In the middle of a target surface crowded with lysines and arginines sits an exposed phenylalanine, a greasy aromatic patch in a strongly positive neighborhood. The target is the large ribosomal subunit protein bL17 from Candidatus Gottesmanbacteria, and the binder is a 94-residue helical minibinder. Every structure and every effect told here is computed, not measured: likely, but unverified.

Target sequence: MRHNVFGRKLSRDVKERKALFKNLISALVLEEKIRTTEAKARAIRSLAEKLVTRAKAGTVAARRQIASFLIHKETARKLVDVIAPRFISRPGGYTRIIKLGRRTGDNAEEVMMEWVDHGKVAEASKTQSVKDTKTKKEEKKK

Starting binder sequence: DEEELEELRFDILIALAMIADMAERRGMSPEQRREYERVWEEAIKLLDAGNLDELEEVVEELERKLRKFGLLDPEVQEMVNYVKELIREAKARQ

Modelled complex:
Amino acid sequence: MRHNVFGRKLSRDVKERKALFKNLISALVLEEKIRTTEAKARAIRSLAEKLVTRAKAGTVAARRQIASFLIHKETARKLVDVIAPRFISRPGGYTRIIKLGRRTGDNAEEVMMEWVDHGKVAEASKTQSVKDTKTKKEEKKK
Amino acid sequence: DEEELEELRFDILIALAMIADMAERRGMSPEQRREYERVWEEAIKLLDAGNLDELEEVVEELERKLRKFGLLDPEVQEMVNYVKELIREAKARQ
């Protein structure tokens, strides 16, 4: 057992566990849904919603902090440029958690966590088709 | 400094989530889960408010509940100690 120097005895293991959680939220951004335990999902929801709220601010500082937190620049770009815009009009509650039941052999409740709105990028493509017909949208009155 | 405090806030949030995951995997009764969740939600509110002295007290309460439930094994204890260290580091930067 390594002796404690100002409480840094387990910082390497803690860093590895922190990275696993960061990778889990990165997977939520990239895959837009994840399967995990209920406890991880509740924590990821809090993290994801704080990140979305930060991304909605649109500042350079916010983009930098998100890029630092998410490690991979492409993940950060997707959160800021694709996911957060879906929620501009929504004050919170960007994710949902769906219980999947217990896995055999595990004591943990498994859940699916996903964004409440699916990709507007896909809807934008369909909206392009609808805009070709035009009569339906007529600029949305606004 | 504000950026460092925000990183510490995220680290504290992640560590609290890891403790919750560890406790969940070890098993809690519905009543134990309700007790745990109340303390956990209070910790999140205090963290968001920047009330680090009160947060430290609530984390100690969380530790006591984990011990009462029989869930405070060495691995969980180490994570609780890590959260306390993060809180002390954040207080030093205030």

That phenylalanine is the target's Phe69. The binder's first helix lies over it, with Phe10 and Ile14 resting against it, while acidic residues along the same helix face target lysines and arginines. The fourth helix covers the target's Val14 and Leu10. Each trial below edits the working design, the best found so far.

The binder's Glu3, near the start of helix 1, forms a salt bridge with the target's Arg64. What does the edit glutamate 3 to aspartate do? It is predicted to be tolerated, with no real change, and the working design stays as it is. Asp3 only grazes Arg64, probably because its side chain is shorter; this one salt bridge seems to matter little.

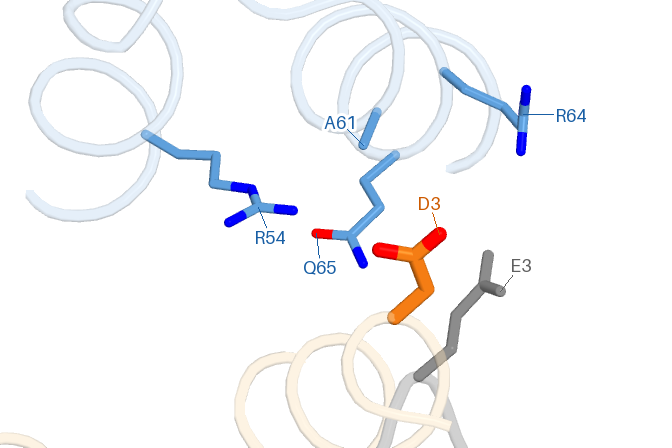
Glutamate 3 to aspartate, with the old side chain in gray, the new one in orange, and the target's Arg54, Ala61, Arg64 and Gln65 in blue. The close-ups each come from a single predicted structure, whose polar contacts are dashed; only those that persist from model to model count as bonds in the text.

Three helix 1 edits come together next: aspartate 11 to glutamate, isoleucine 14 to leucine and methionine 18 to glutamine. Asp11 pairs with the target's Lys18, Ile14 rests on Lys18, Leu47 and Phe69, and Met18 covers Arg17 and Phe21. Does the set help? Binding is predicted to hold level, so the edits are not kept. Glu11 keeps the salt bridge. Leu14 now meets Lys18, Phe21 and Lys22 but leaves Leu47 and Phe69, and Gln18 adds Lys18. Gains and losses may simply offset.

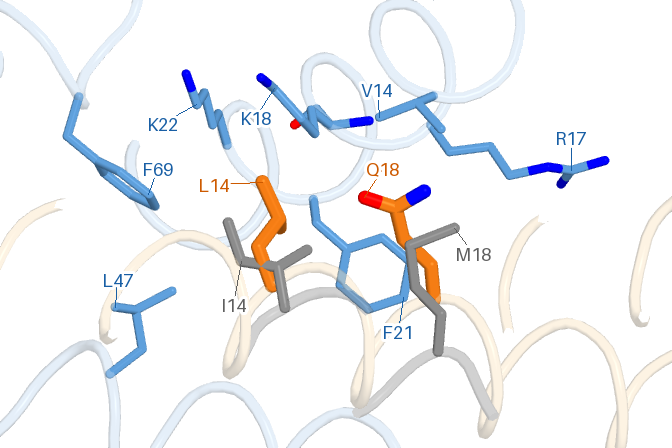
Isoleucine 14 to leucine and methionine 18 to glutamine, beside the target's Val14, Arg17, Lys18, Phe21, Lys22, Leu47 and Phe69.

Can the binder spare some acid? Glutamate 6 to aspartate, glutamate 37 to lysine and glutamate 75 to isoleucine alter residues that form salt bridges with the target's Arg54, Arg42 and Arg17 respectively. Together they are predicted to be tolerated, and the working design is unchanged. Asp6 still pairs with Arg54, Lys37 sits near the like-charged Arg42, and Ile75 finds no lasting partner. The outer salt bridges, on helices 2 and 4, look dispensable here.

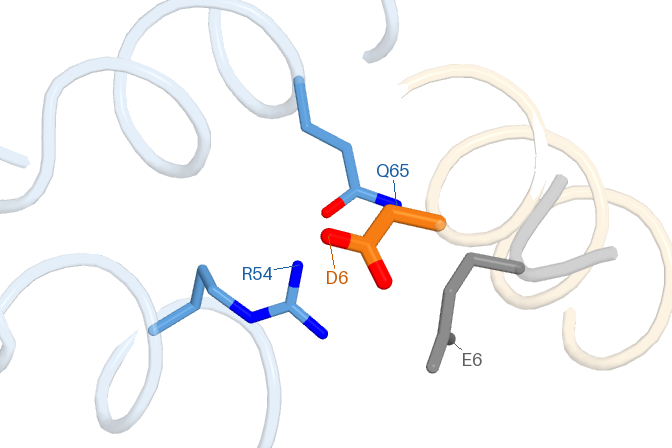
Glutamate 6 to aspartate, near the target's Arg54 and Gln65.

What if isoleucine 14 becomes lysine, alongside glutamate 37 to alanine and aspartate 48 to valine? Ile14 lies against Lys18, Leu47 and Phe69; Glu37 and Asp48 pair with the target's Arg42 and Lys50. A large predicted loss follows, and the edits are dropped. The model no longer places the binder with confidence, so there are no new contacts to read. A positive charge beside Lys18 and greasy neighbors is a plausible culprit, though the trial cannot separate the three edits.

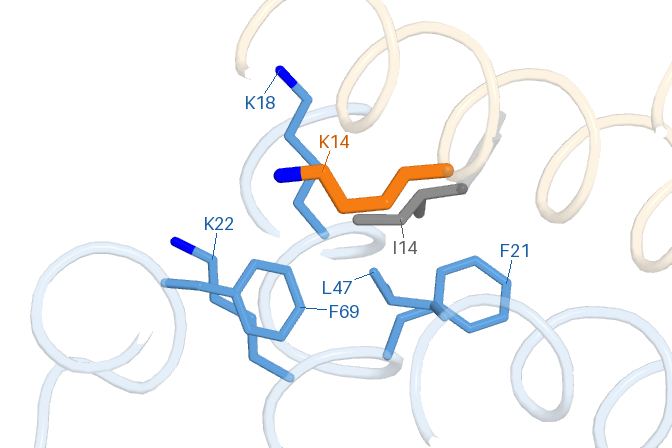
Isoleucine 14 to lysine, facing the target's Lys18, Phe21, Lys22, Leu47 and Phe69.

Glu24, farther along helix 1, touches the target's Ala39. Does glutamate 24 to aspartate matter? Hardly: it is predicted to be tolerated, and the working design stands. Asp24 lets go of Ala39 and brushes the target's Ala108 and Glu109 instead. The original contact was small, which probably explains the indifference.

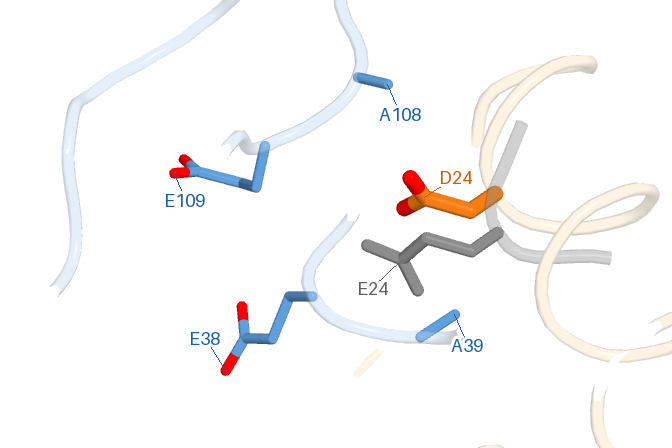
Glutamate 24 to aspartate, near the target's Glu38, Ala39, Ala108 and Glu109.

Now two greasy residues turn charged: isoleucine 14 to lysine and methionine 18 to aspartate. Ile14 has the neighbors already described, and Met18 covers the target's Arg17 and Phe21. How does the pair fare? It is predicted to be strongly damaging and is not kept. Again no placement can be trusted. Burying charge against Phe21, Leu47 and Phe69 is likely costly, but the share of each edit stays unknown.

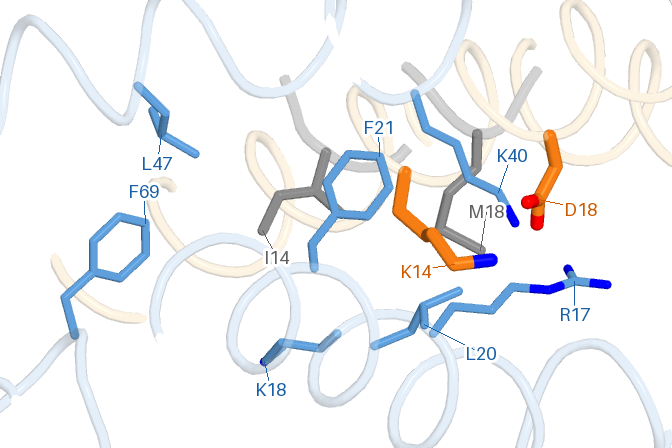
Isoleucine 14 to lysine and methionine 18 to aspartate, near the target's Arg17, Lys18, Leu20, Phe21, Lys40, Leu47 and Phe69.

Aspartate 11 to glutamate returns, this time with leucine 13 to glutamine. Asp11 pairs with Lys18, and Leu13 rests on the target's Ser46, Leu47 and Lys50. Better or worse? The pair is predicted to strengthen binding, and both edits join the working design. Glu11 keeps its salt bridge and also reaches the target's Phe6. Gln13 hydrogen-bonds to Ser46 and Lys50 while still covering Leu47. The longer acid and the new polar contacts may both contribute.

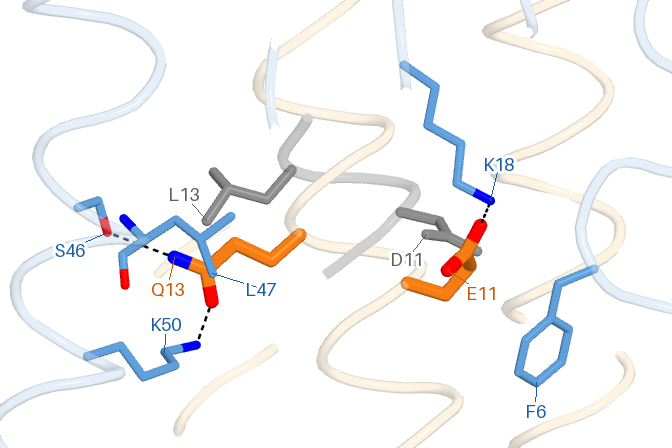
Leucine 13 to glutamine and aspartate 11 to glutamate, near the target's Phe6, Lys18, Ser46, Leu47 and Lys50.

Consider leucine 8 to tyrosine, glutamate 11 to alanine and tyrosine 82 to leucine. Leu8 touches the target's Phe6; Glu11 touches Phe6 and pairs with Lys18; Tyr82, on helix 4, covers Phe6, Gly7 and Leu10, and its side chain hydrogen-bonds to the backbone of Gly7. Can the interface absorb all three? No: a large loss is predicted, and the working design stays. The model gives no reliable placement. Losing Glu11's charge and Tyr82's hydrogen bond may hurt, but the edits cannot be told apart.

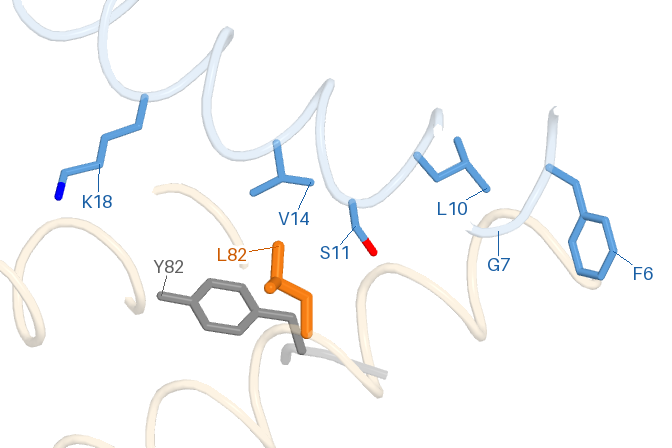
Tyrosine 82 to leucine, near the target's Phe6, Gly7, Leu10, Ser11, Val14 and Lys18.

Next come glutamate 7 to lysine, glutamine 13 back to leucine, and arginine 25 to glutamate. Glu7 only skims the target's Phe6, Gln13 hydrogen-bonds to Ser46 and Lys50, and Arg25 sits near the like-charged Arg17 and Lys40. What is the net effect? A predicted gain, so all three are carried forward. Lys7 now lies against Phe6, Leu13 keeps Leu47 and Lys50, and Glu25 forms a salt bridge with Arg17. Swapping repulsion for attraction at position 25 is the clearest likely reason, though not an isolated one.

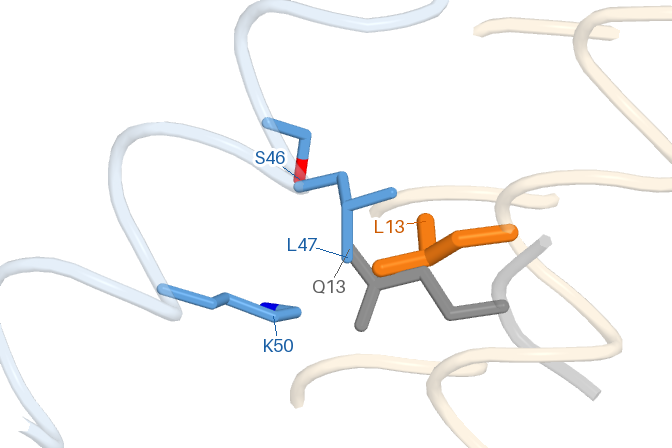
Glutamine 13 to leucine, near the target's Ser46, Leu47 and Lys50.

Would leucine 13 to aspartate, with glutamate 78 to histidine, suit this surface? Leu13 covers Leu47 and Lys50. Glu78, on helix 4, touches the target's Leu10, Ser11 and Val14 and hydrogen-bonds to Ser11. The pair is predicted to weaken binding greatly, and neither edit is kept. Asp13 gains a salt bridge with Lys50, yet His78 retains only Leu10. Losing the bonds to Ser11 may weigh more than the new charge pair gives back.

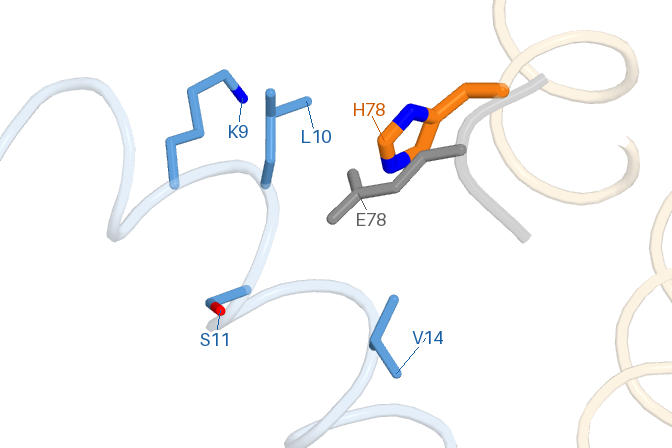
Glutamate 78 to histidine, near the target's Lys9, Leu10, Ser11 and Val14.

Isoleucine 14 to leucine now comes alone. Ile14 still rests on Lys18, Leu47 and Phe69; what can so small an edit do? It brings a large predicted gain and enters the working design. Leu14 keeps all three contacts and adds Phe21 and Lys22. The differently branched side chain probably fills the greasy pocket better here; in its earlier trial, with other edits, it left Leu47 and Phe69.

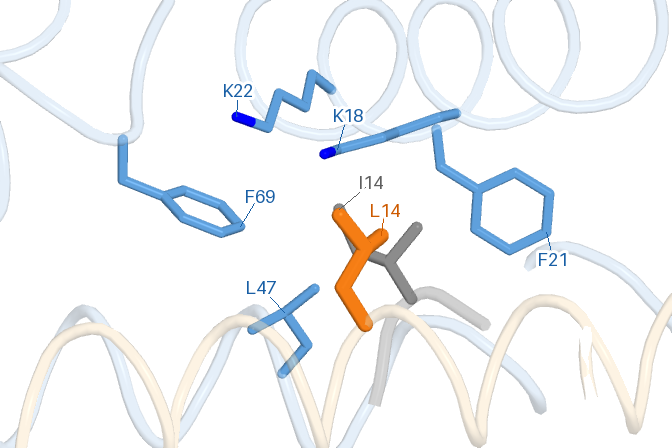
Isoleucine 14 to leucine, near the target's Lys18, Phe21, Lys22, Leu47 and Phe69.

Glu6 touches the target's Gln65, and its backbone hydrogen-bonds to that residue; Glu37 has no lasting contact. Do glutamate 6 to phenylalanine and glutamate 37 to aspartate change much? No shift is predicted, and the working design remains. Phe6 covers Arg54 and Gln65, but the binder's Phe10 lets go of both. That exchange may explain the even result.

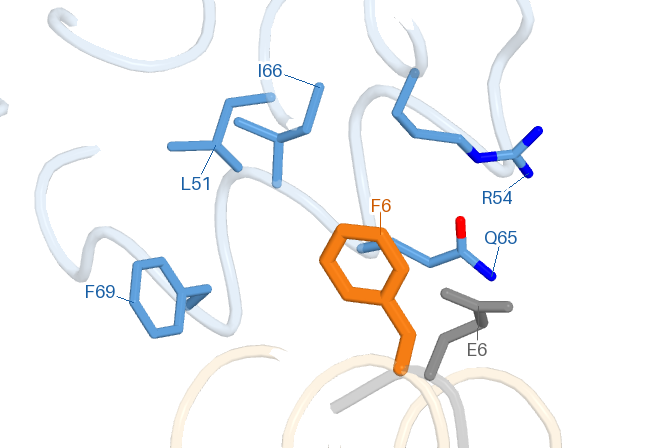
Glutamate 6 to phenylalanine, near the target's Leu51, Arg54, Gln65, Ile66 and Phe69.

How much rests on the middle of helix 1? The edits are phenylalanine 10 to methionine, methionine 18 to glutamine and aspartate 21 to phenylalanine. Phe10 spans Leu47, Lys50, Leu51, Arg54, Gln65 and Phe69; Met18 covers Val14, Arg17, Lys18 and Phe21; Asp21 pairs with Arg17 and Lys40. Together they are predicted to be severely damaging and are discarded. Met10 keeps only Phe69, Gln18 hydrogen-bonds to Arg17 and the backbone of Val14, and Phe21 of the binder has no charge to offer Arg17 or Lys40. Lost aromatic cover and lost charge pairing are both likely causes.

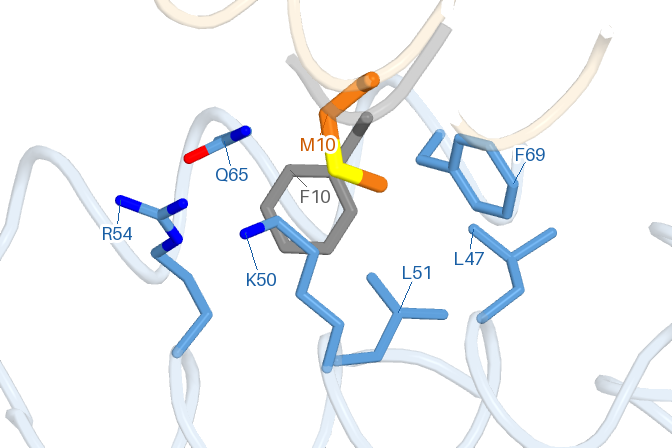
Phenylalanine 10 to methionine, near the target's Leu47, Lys50, Leu51, Arg54, Gln65 and Phe69.

Glutamate 3 to aspartate comes back in this altered setting, where Glu3 again pairs with Arg64. Does the setting change the answer? It does not: the edit is predicted to be tolerated, and the working design stays. Asp3 keeps the salt bridge, and its backbone hydrogen-bonds to Gln65, while Glu6 loses its own such bond. The charge is conserved, so a small effect is unsurprising.

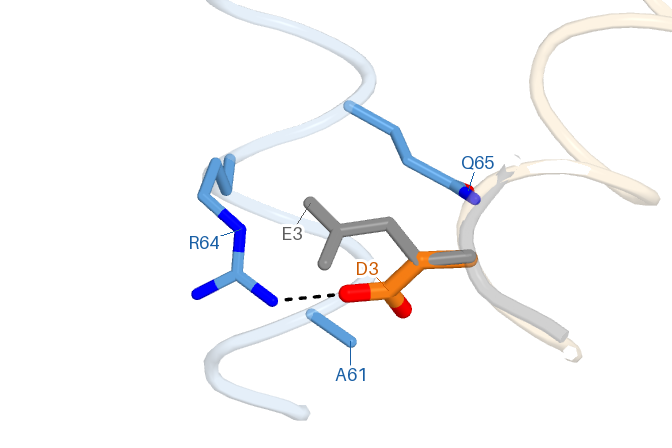
Glutamate 3 to aspartate, near the target's Ala61, Arg64 and Gln65.

Glutamate 6 to phenylalanine also returns, now with tryptophan 40 to arginine. Glu6 still touches Gln65; Trp40, on helix 2, merely skims the target's Arg42 and Ala43. Is this pairing any different? Yes, a gain is predicted, and both edits are kept. Phe6 covers Arg54, Gln65 and Ile66, Tyr82 hydrogen-bonds to Lys18, and Arg40 touches no more than Trp40 did. Extra greasy cover may help, but the contacts do not show what Arg40 adds.

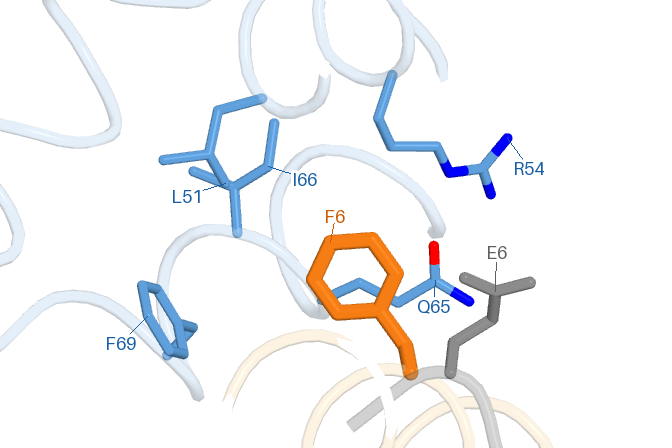
Glutamate 6 to phenylalanine, near the target's Leu51, Arg54, Gln65, Ile66 and Phe69.

Does the edge of the interface need its acids? Glutamate 3 to isoleucine removes a residue now resting on the target's Ser68, and glutamate 75 to tyrosine removes one that touches Val14 and pairs with Arg17. The result is predicted to be neutral, and neither edit is adopted. Ile3 skims Arg64, Gln65 and Ser68, while Tyr75 moves to the target's Asp13. Other acids still face Arg17, which may soften the loss.

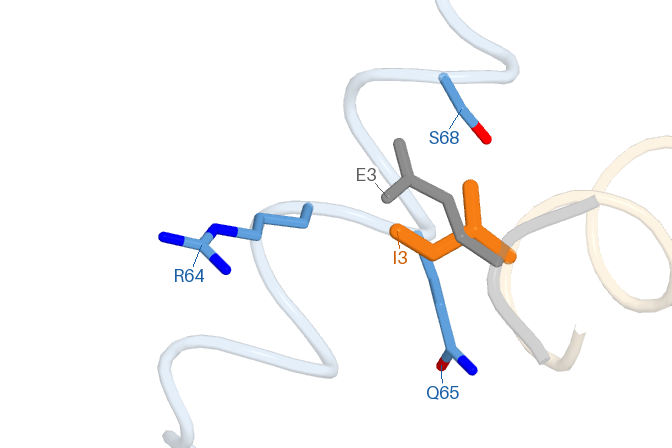
Glutamate 3 to isoleucine, near the target's Arg64, Gln65 and Ser68.

Would a large aromatic serve better at position 7? The edits are lysine 7 to tryptophan, where Lys7 lies against the target's Phe6, and arginine 40 to glutamine, where Arg40 only skims Arg42 and Ala43. The pair is predicted to be heavily damaging, and the working design stands. Trp7 turns to Gln65 and Phe69, Gln40 touches nothing lasting, and Glu11 loses a salt bridge with Lys22. The bulky ring may disturb its neighbors, though the contacts do not fully explain so large a drop.

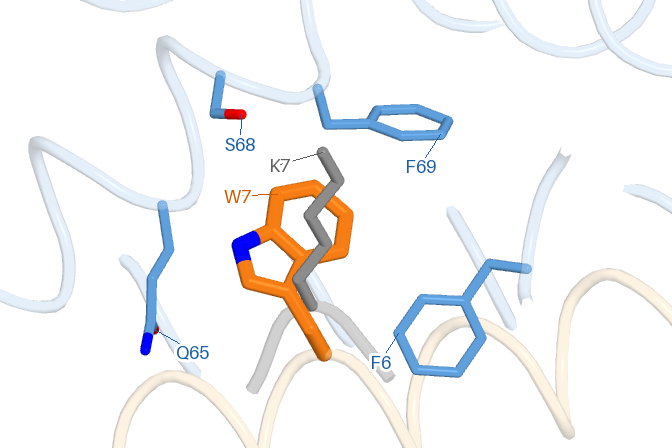
Lysine 7 to tryptophan, near the target's Phe6, Gln65, Ser68 and Phe69.

The best design overall therefore carries phenylalanine 6, lysine 7, glutamate 11, leucine 14, glutamate 25 and arginine 40, and a large gain over the start is predicted.

Final binder sequence: DEEELFKLRFEILLALAMIADMAEERGMSPEQRREYERVREEAIKLLDAGNLDELEEVVEELERKLRKFGLLDPEVQEMVNYVKELIREAKARQ

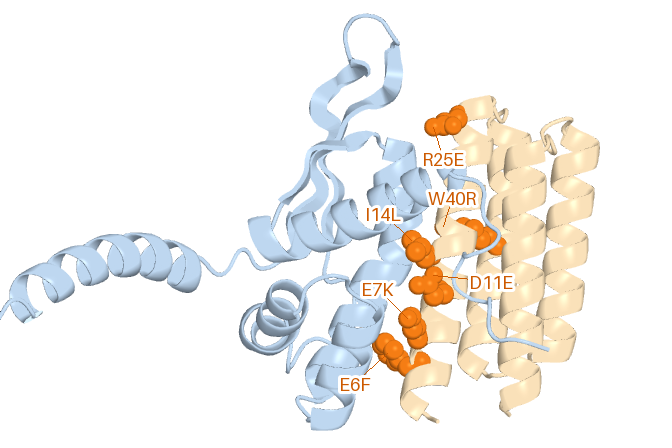
The whole final complex, with the target in pale blue, the binder in pale orange, and the side chains that differ from the start as orange spheres.

What does this target want from a binder? The predictions favor a greasy stripe on helix 1 flanked by acids. Position 14 carries the clearest lesson: leucine, tested alone, reaches Lys18, Phe21, Lys22, Leu47 and Phe69, while both trials with lysine there fail badly, albeit in company. Phenylalanine at 10 and a greasy residue at 13 fit the same surface, although glutamine at 13 was also accepted in a winning pair. Phenylalanine at 6 looks acceptable and perhaps helpful.

Around that stripe, acids suit the target's positive charges: glutamate at 11 for Lys18 and Lys22, and aspartate at 21 and glutamate at 25 for Arg17. On helix 4, Glu78 and Tyr82 supply polar contacts that seem worth keeping. Positions 3 and 24 tolerate change, and 75 appears to as well. The predictions advise against charge at the greasy center, against giving up the acids at 11 and 21, and against tryptophan at 7, with the caution that most of these warnings come from edits made together.